Student: The target is an ASCH domain-containing protein from Burkholderia, or possibly one domain of it: MNHHVIEFAPPAEGLDGVLPFNTFRIGKVWAGRVKDGDTVYLMDKKKMLIFGRATVGAVFTGKLRELADTHAVFNHNQIDNPDVESAPVRLIASMQKRYGPHIAHDNKLTTVIYLRRIADETEYSDHPPGRLDC

The starting design is an 80-residue minibinder: MSKEEVEKVRNILDEIVEELIEQSVDIKEEGDFEKIPTLEALEEGFNMLAKLTPNKEVSELLREASQDVKDIVEFLKEVQ

Folding the sequences together gives this model.
Amino acid sequence: MNHHVIEFAPPAEGLDGVLPFNTFRIGKVWAGRVKDGDTVYLMDKKKMLIFGRATVGAVFTGKLRELADTHAVFNHNQIDNPDVESAPVRLIASMQKRYGPHIAHDNKLTTVIYLRRIADETEYSDHPPGRLDC
Amino acid sequence: MSKEEVEKVRNILDEIVEELIEQSVDIKEEGDFEKIPTLEALEEGFNMLAKLTPNKEVSELLREASQDVKDIVEFLKEVQ
């Protein structure tokens, strides 16, 4: 059984809470890698450091705008922002800043992965500083 | 080609292109713009393979991959 590693570019915020959260990934490859119930490792991409584990919840694929309208409020970089109504716009803007508007456009095939941290003190490494990763 | 074989090609191209999209972020943030000509060569390579491939479904997948690489290159040139 392969355990996948999900990378987060620093700064990656909201990754250490007890509530479920999600990450947005361009394309559909992640939808073929993971499914509800899988355990994954979480990695700080810059430090190449595993900082924890999570259980995969639901996995959705669809158009970026439609997924953002439903799921952006639970994205790890948005979940602590009280302006929940603007979460879809902020998420899409961050993805366009990261990838450019030709890649991160409204109709781009996108995957949303829901995650719930596995809480165990013996399994935590140093948590990296929060960084954006869409 | 069977439907299954076409889907295997799609999965391979998706893995390549999605990795290139993530590497483009690294290129942009590190200022590693000397890699743009390599991406342009890859874009042209996918386009050439699409023209040489007799299976229409696979040819279209290769054109889609070429377009995604082109979108990467255009953004990298804009932020350069």
């Amino acid at each position: 059984m392969n355990h996948h590693v999900i990378e987060f570019a620093p700064p990656a915020e909201g990754l250490d809470g007890v509530l479920p959260f999600n990450t947005f990934r361009i394309g559909k490859v992640w939808a073929g890698r993971v499914k509800d119930g899988d355990t994954v490792y979480l990695m700080d991409k810059k430090k190449m450091l595993i900082f924890g584990r999570a259980t995969v919840g639901a996995v959705f694929t669809g158009k970026l705008r439609e997924l953002a309208d439903t799921h952006a409020v639970f994205n790890h970089n948005q979940i602590d922002n009280p302006d929940v109504e603007s979460a879809p716009v902020r998420l899409i803007a961050s993805m366009q800043k990261r990838y450019g508007p030709h890649i991160a456009h409204d109709n781009k095939l996108t995957t949303v992965i829901y995650l719930r941290r596995i809480a165990d003190e013996t399994e935590y490494s140093d948590h990296p500083p929060g960084r954006l990763d869409c | 080609m069977s439907k299954e074989e076409v889907e295997k090609v799609r999965n391979i191209l998706d893995e390549i292109v999605e990795e290139l999209i993530e590497q483009s972020v690294d290129i942009k943030e590190e200022g590693d713009f000397e890699k743009i000509p390599t991406l342009e060569a890859l874009e042209e390579g996918f386009n050439m393979l699409a023209k040489l491939t007799p299976n229409k479904e696979v040819s279209e997948l290769l054109r889609e991959a070429s377009q995604d690489v082109k979108d990467i290159v255009e953004f990298l040139k804009e932020v350069q």

How does it sit on the target?

Tutor: The structures and binding effects here are all computed, so they are plausible guesses and not measurements. The binder uses helices 1 and 3. Its Ile21, Val25 and Phe75 gather around target Tyr99, and its Glu18 hydrogen-bonds to the backbone of target Lys28 and Val29. Several acidic side chains pair with positive charges on the target.

Student: What happens with lysine in place of Arg10, histidine in place of Asp26 and lysine in place of Glu78?

Tutor: On helix 1, Arg10 lies near the like charge of target Lys28, and Asp26 forms a salt bridge with target Lys45. Glu78 has no lasting contact. The mutant ranks far lower, and the prediction cannot place it reliably. Adding positive charge against a basic surface may be the cause. The starting design remains the template, the best design so far, on which changes are made.

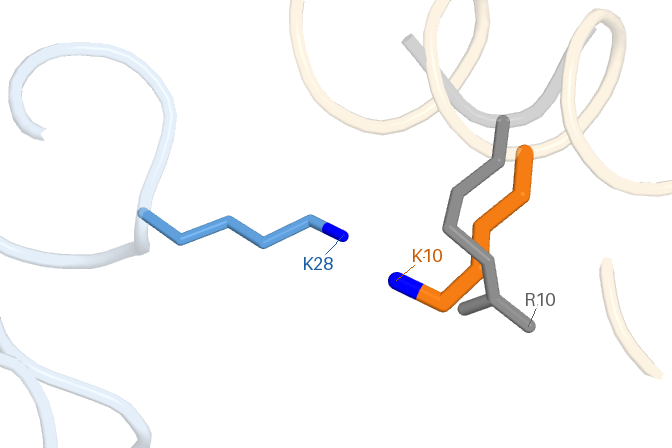
Lysine in place of Arg10 near target Lys28, with the old side chain gray, the new one orange and the target's residues blue. In every panel, a dashed line is a polar contact in that particular model; the text follows the consensus of the predictions, so the two can differ.

Student: And alanine in place of Thr53, glutamate in place of Asp68 and asparagine in place of Asp71?

Tutor: Thr53 is in a loop, without steady target contact. On helix 3, Asp68 pairs with target Lys108, and Asp71 rests against target His102 and Ile103. This comes out level with the template, which stays. Both helix 3 replacements keep those contacts, probably because they are chemically modest.

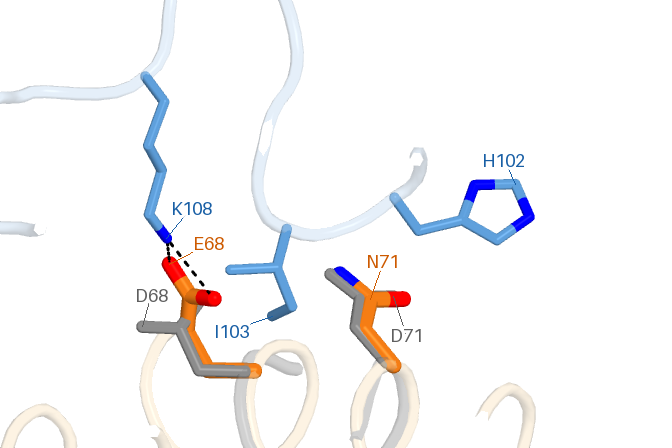
Glutamate in place of Asp68 and asparagine in place of Asp71, with target His102, Ile103 and Lys108.

Student: What about glutamate in place of Arg10 and tyrosine in place of Phe75?

Tutor: Arg10 faces target Lys28, while Phe75 lies across target Tyr99, Gly100 and Pro101. The mutant outperforms the template in silico, so both changes carry forward. Glu10 turns a likely repulsion into a salt bridge. Tyr75 keeps the ring's packing and adds a hydrogen bond to the backbone of target Lys97. Either or both could explain the gain.

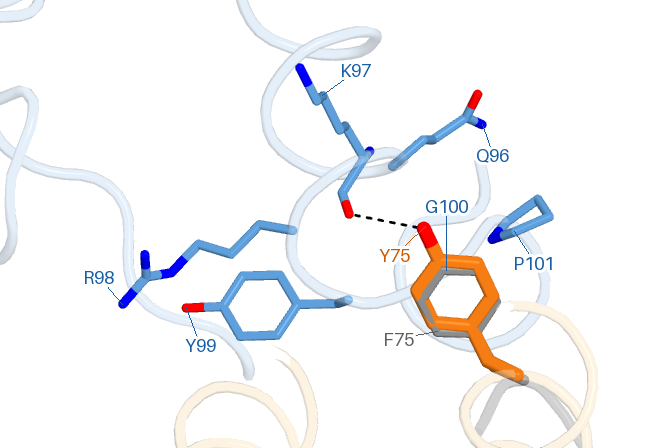
Tyrosine in place of Phe75, beside target Gln96 through Pro101.

Student: Suppose we have methionine in place of Glu15, glutamine in place of Asp26 and tryptophan in place of Tyr75?

Tutor: Glu15, on helix 1, touches target Val29 and pairs with target Arg33. Asp26 pairs with target Lys45, and Tyr75 has its backbone bond. Binding is predicted to be much weaker. Met15 and Trp75 preserve the packing, but both salt bridges and the hydrogen bond disappear, which plausibly accounts for the drop.

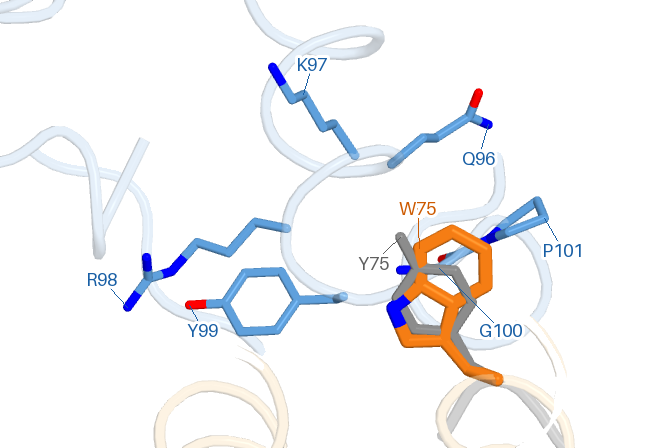
Tryptophan in place of Tyr75, beside target Gln96 through Pro101.

Student: And tyrosine in place of Glu15, with tryptophan in place of Tyr75?

Tutor: The old residues make the polar links to target Arg33 and Lys97. The ranking is essentially unchanged, and the template stays. Both links go, but Tyr15 still meets target Val29, and Trp75 extends its packing to target Lys97, perhaps compensating. This suggests that losing Asp26 hurt the previous mutant, although position 15 differs too.

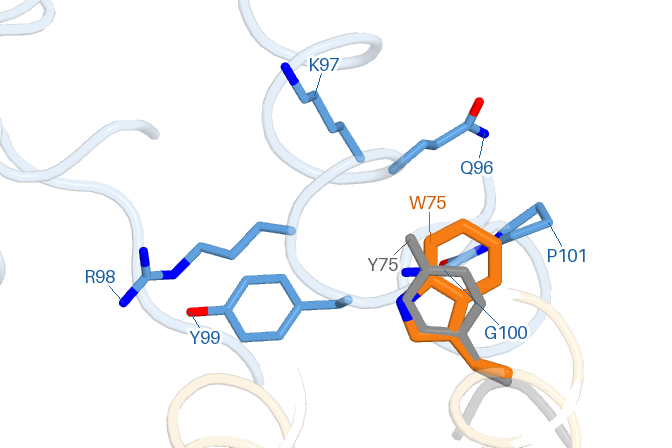
Tryptophan in place of Tyr75, with target Lys97, Tyr99, Gly100 and Pro101.

Student: How about glutamine in place of both Asp14 and Asp26, and serine in place of Glu74?

Tutor: The aspartates pair with target Lys28 and Lys45 respectively, while Glu74, on helix 3, grazes target His102. This mutant comes out behind in the prediction. Gln14 still lies against target Lys28, Gln26 hardly reaches its lysine, and Ser74 has no steady partner. The binder's Glu10 loses its salt bridge too. Neutral amides seem to be poor substitutes for these charges.

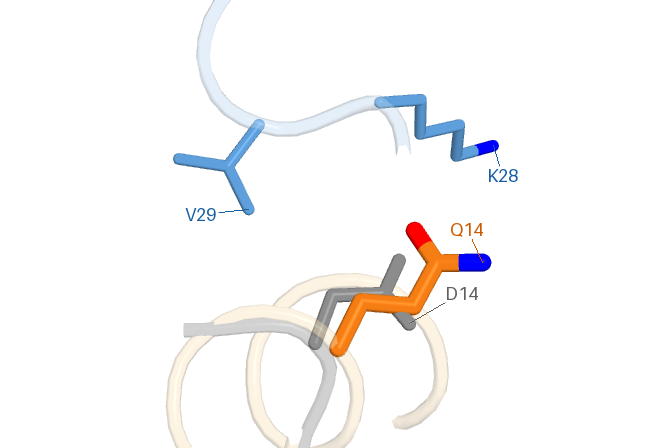
Glutamine in place of Asp14, with target Lys28 and Val29.

Student: What of tryptophan in place of Glu22 and glutamate in place of Asp26?

Tutor: In the template, Glu22 on helix 1 pairs with target Arg98, and both touches and hydrogen-bonds to target Tyr99. Asp26 pairs with target Lys45. The mutant ranks worse. Glu26 keeps that bridge, but Trp22 instead meets target Glu7, Phe8 and Ala9, hydrogen-bonding to the first. Those new contacts probably do not repay the lost ones.

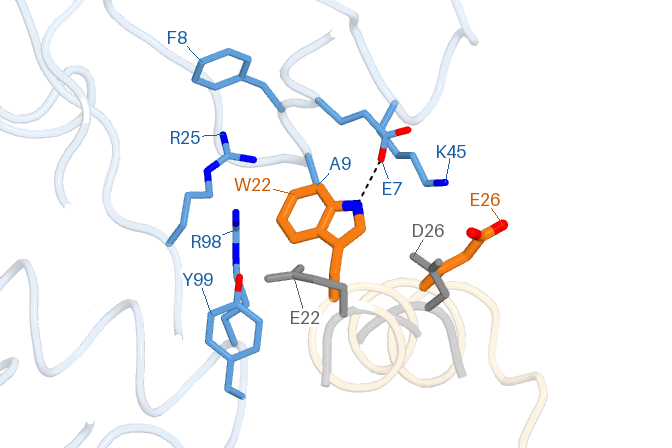
Tryptophan in place of Glu22 and glutamate in place of Asp26, with target Glu7, Phe8, Ala9, Lys45, Arg98 and Tyr99.

Student: And lysine in place of the binder's Glu7, with threonine in place of Met48?

Tutor: Glu7 pairs with target Lys28 in the starting design, but in this template neither it nor Met48, on helix 2, has a steady contact. The mutant ranks higher and becomes the template. Lys7 sits near the like charge of target Lys28, and Thr48 stays off the target, so the contacts do not explain the gain.

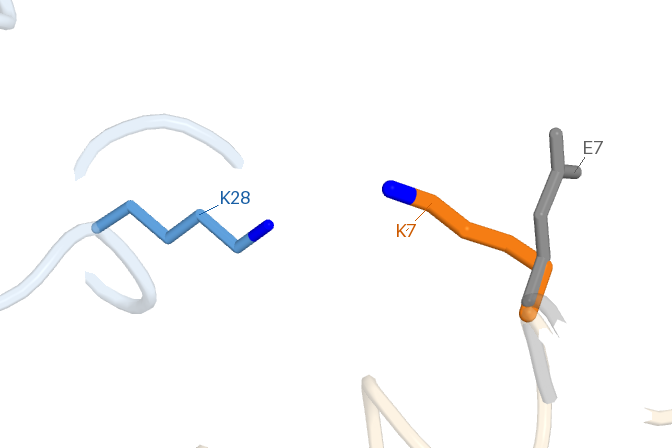
Lysine in place of binder Glu7, near target Lys28.

Student: What do glutamate in place of Asp68 and asparagine in place of Asp71 do on this template?

Tutor: As before, Asp68 meets target Lys108, and Asp71 meets target His102 and Ile103. Here the mutant underperforms badly in silico. The local contacts survive, though the binder's own Lys28 stops leaning on target Arg98. That hardly explains so large a fall. The same pair is neutral alongside Ala53 in the starting design, so context appears to matter.

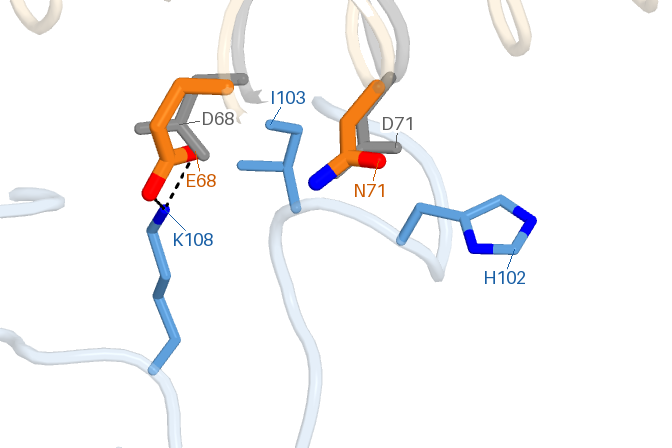
Glutamate in place of Asp68 and asparagine in place of Asp71, beside target His102, Ile103 and Lys108.

Student: What about glutamate in place of the binder's Lys28 and histidine in place of Glu74?

Tutor: That lysine, on helix 1, hydrogen-bonds to the backbone of target Lys97 and lies along target Arg98. Glu74 only brushes target His102. The mutant ranks far worse. His74 is just as marginal, and Glu28 holds no contact. Binder Asp71 and Tyr75 also lose touch with target Ile103 and Pro101 respectively. Lysine can donate a hydrogen bond to a backbone carbonyl and glutamate cannot, which may loosen this region.

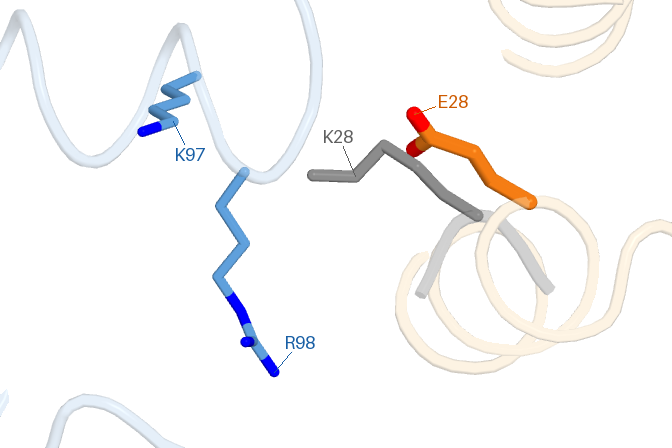
Glutamate in place of binder Lys28, with target Lys97 and Arg98.

Student: And isoleucine in place of Glu22, with aspartate in place of Val25?

Tutor: Both old residues engage target Arg98 and Tyr99, Glu22 with polar bonds and Val25 through nonpolar contact. This mutant is predicted to bind more weakly. Asp25 keeps the packing and gains a bridge to target Arg98, but Ile22 merely skims target Lys45 and Tyr99. Losing Glu22's bonds, or partly burying a charge, may outweigh that bridge.

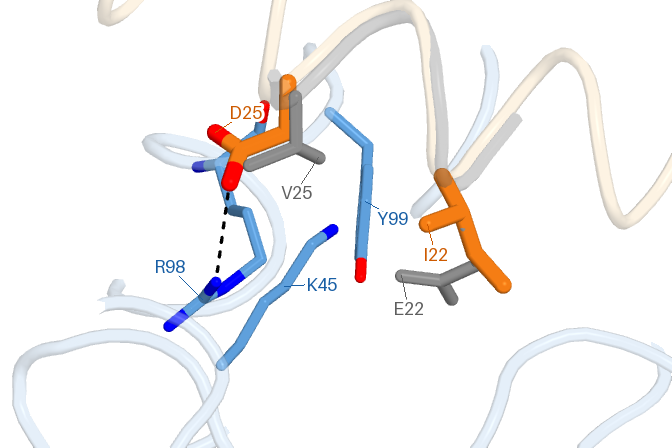
Isoleucine in place of Glu22 and aspartate in place of Val25, with target Lys45, Arg98 and Tyr99.

Student: How about isoleucine in place of Val9, lysine in place of Gly31 and asparagine in place of Asp71?

Tutor: Val9 on helix 1 and Gly31 in a loop have no stable target partners, while Asp71 adjoins target His102 and Ile103. The mutant ranks lower. Contacts at these positions are unchanged, but binder Lys28 again loses its packing against target Arg98. That may contribute, though the responsible change is unclear.

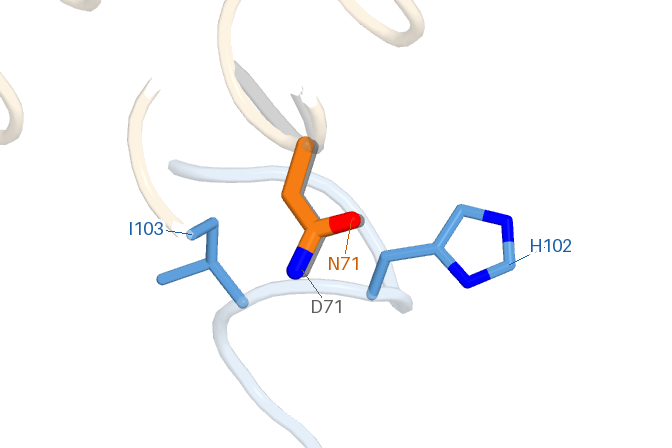
Asparagine in place of Asp71, with target His102 and Ile103.

Student: What follows from leucine in place of Glu15, histidine in place of Ile21 and threonine in place of Asp71?

Tutor: Ile21 nestles among target Ile26, Tyr99 and Ile103. Glu15 meets target Val29 and Arg33, and Asp71 meets target His102 and Ile103. The mutant falls far behind in the prediction, with no trustworthy binding arrangement. A polar histidine in that hydrophobic patch is a reasonable suspect, but the other changes could matter too.

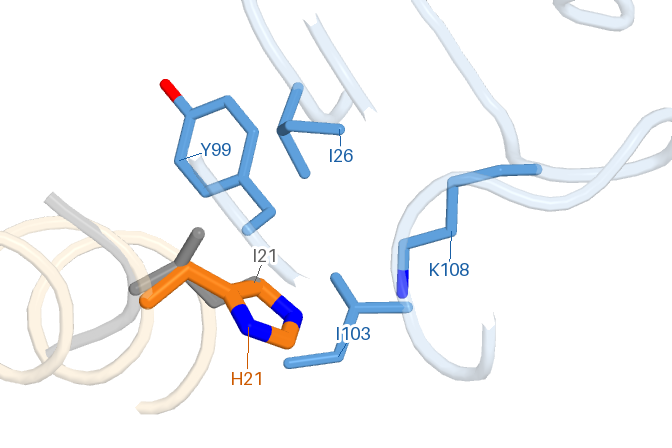
Histidine in place of Ile21, with target Ile26, Tyr99, Ile103 and Lys108.

Student: And asparagine in place of both Glu10 and Asp71, with aspartate in place of Glu15?

Tutor: Glu10 and Glu15 bridge to target Lys28 and Arg33, and Asp71 sits against target His102 and Ile103. Predicted binding is much weaker. Asn71 keeps its contacts, but Asn10 and Asp15 only graze the target. Binder Lys7 no longer neighbors target Lys28, and binder Lys28 loses its packing against target Arg98. The missing bridges probably matter: asparagine lacks the charge, and aspartate may lack the reach.

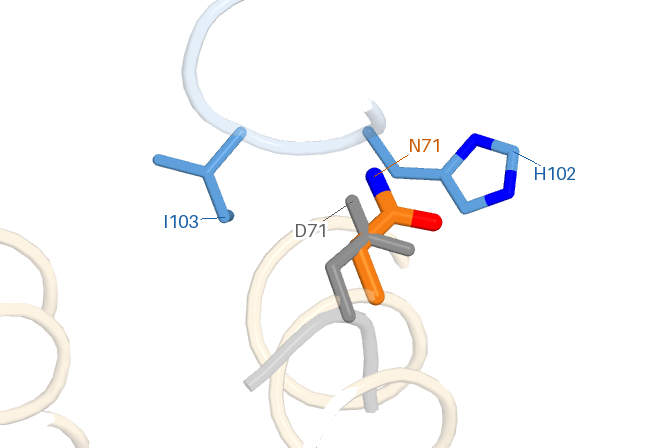
Asparagine in place of Asp71, beside target His102 and Ile103.

Student: What about isoleucine in place of both Glu15 and Asp68, and glutamate in place of Asp26?

Tutor: Those acids pair with target Arg33, Lys108 and Lys45, in that order. This mutant ranks much lower. Ile15 still touches target Val29, but all these bridges vanish, even with an acid kept at position 26. A new one between binder Glu29 and target Arg98 apparently cannot compensate.

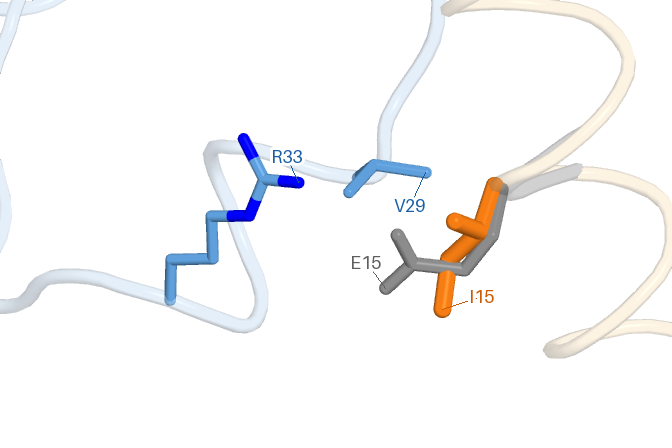
Isoleucine in place of Glu15, with target Val29 and Arg33.

Student: And glutamate in place of Ala41, asparagine in place of Asp71 and isoleucine in place of Glu74?

Tutor: Ala41, on helix 2, has no steady contact. Asp71 rests on target His102 and Ile103, and Glu74 skims that histidine. The mutant comes out ahead in the prediction, and all three changes are kept. Contacts at these positions stay much the same, leaving the gain unexplained. Asn71 also appears in level and poorer mutants, so it cannot take the credit alone.

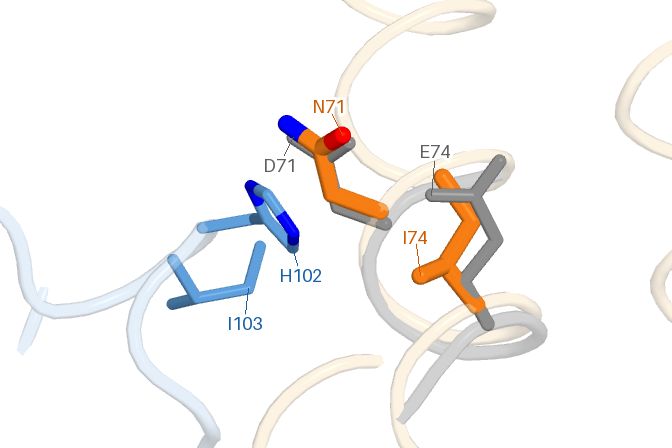
Asparagine in place of Asp71 and isoleucine in place of Glu74, with target His102 and Ile103.

Student: Which design ranks best overall?

Tutor: That one, which ranks far better than the start and has a confidently predicted interface: MSKEEVKKVENILDEIVEELIEQSVDIKEEGDFEKIPTLEELEEGFNTLAKLTPNKEVSELLREASQDVKNIVIYLKEVQ

It carries Lys7, Glu10, Glu41, Thr48, Asn71, Ile74 and Tyr75.

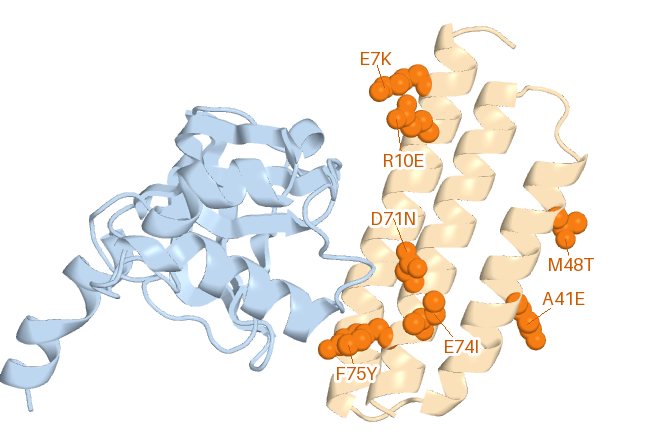
The final complex, with the target pale blue, the binder pale orange and side chains that differ from the start as orange spheres.

Student: So what does this target want from a binder?

Tutor: The predictions favor a nonpolar center, with binder Ile21 and Val25 against target Tyr99, and an aromatic ring at position 75, where tyrosine can also bond to the target backbone. Binder Glu18 and Lys28 add backbone hydrogen bonds, Glu22 bonds to target Tyr99, and aspartate or asparagine at 71 fits against target His102 and Ile103.

Around this center, they favor acids facing the target's basic residues: Glu10 and Asp14 for target Lys28, Glu15 for target Arg33, Asp26 for target Lys45 and Asp68 for target Lys108. They disfavor removing several salt bridges together, putting polar residues in the center, making position 22 hydrophobic or reversing the charge of binder Lys28. Because the changes come in groups, each preference is an inference, and even conservative changes can fare differently on another template.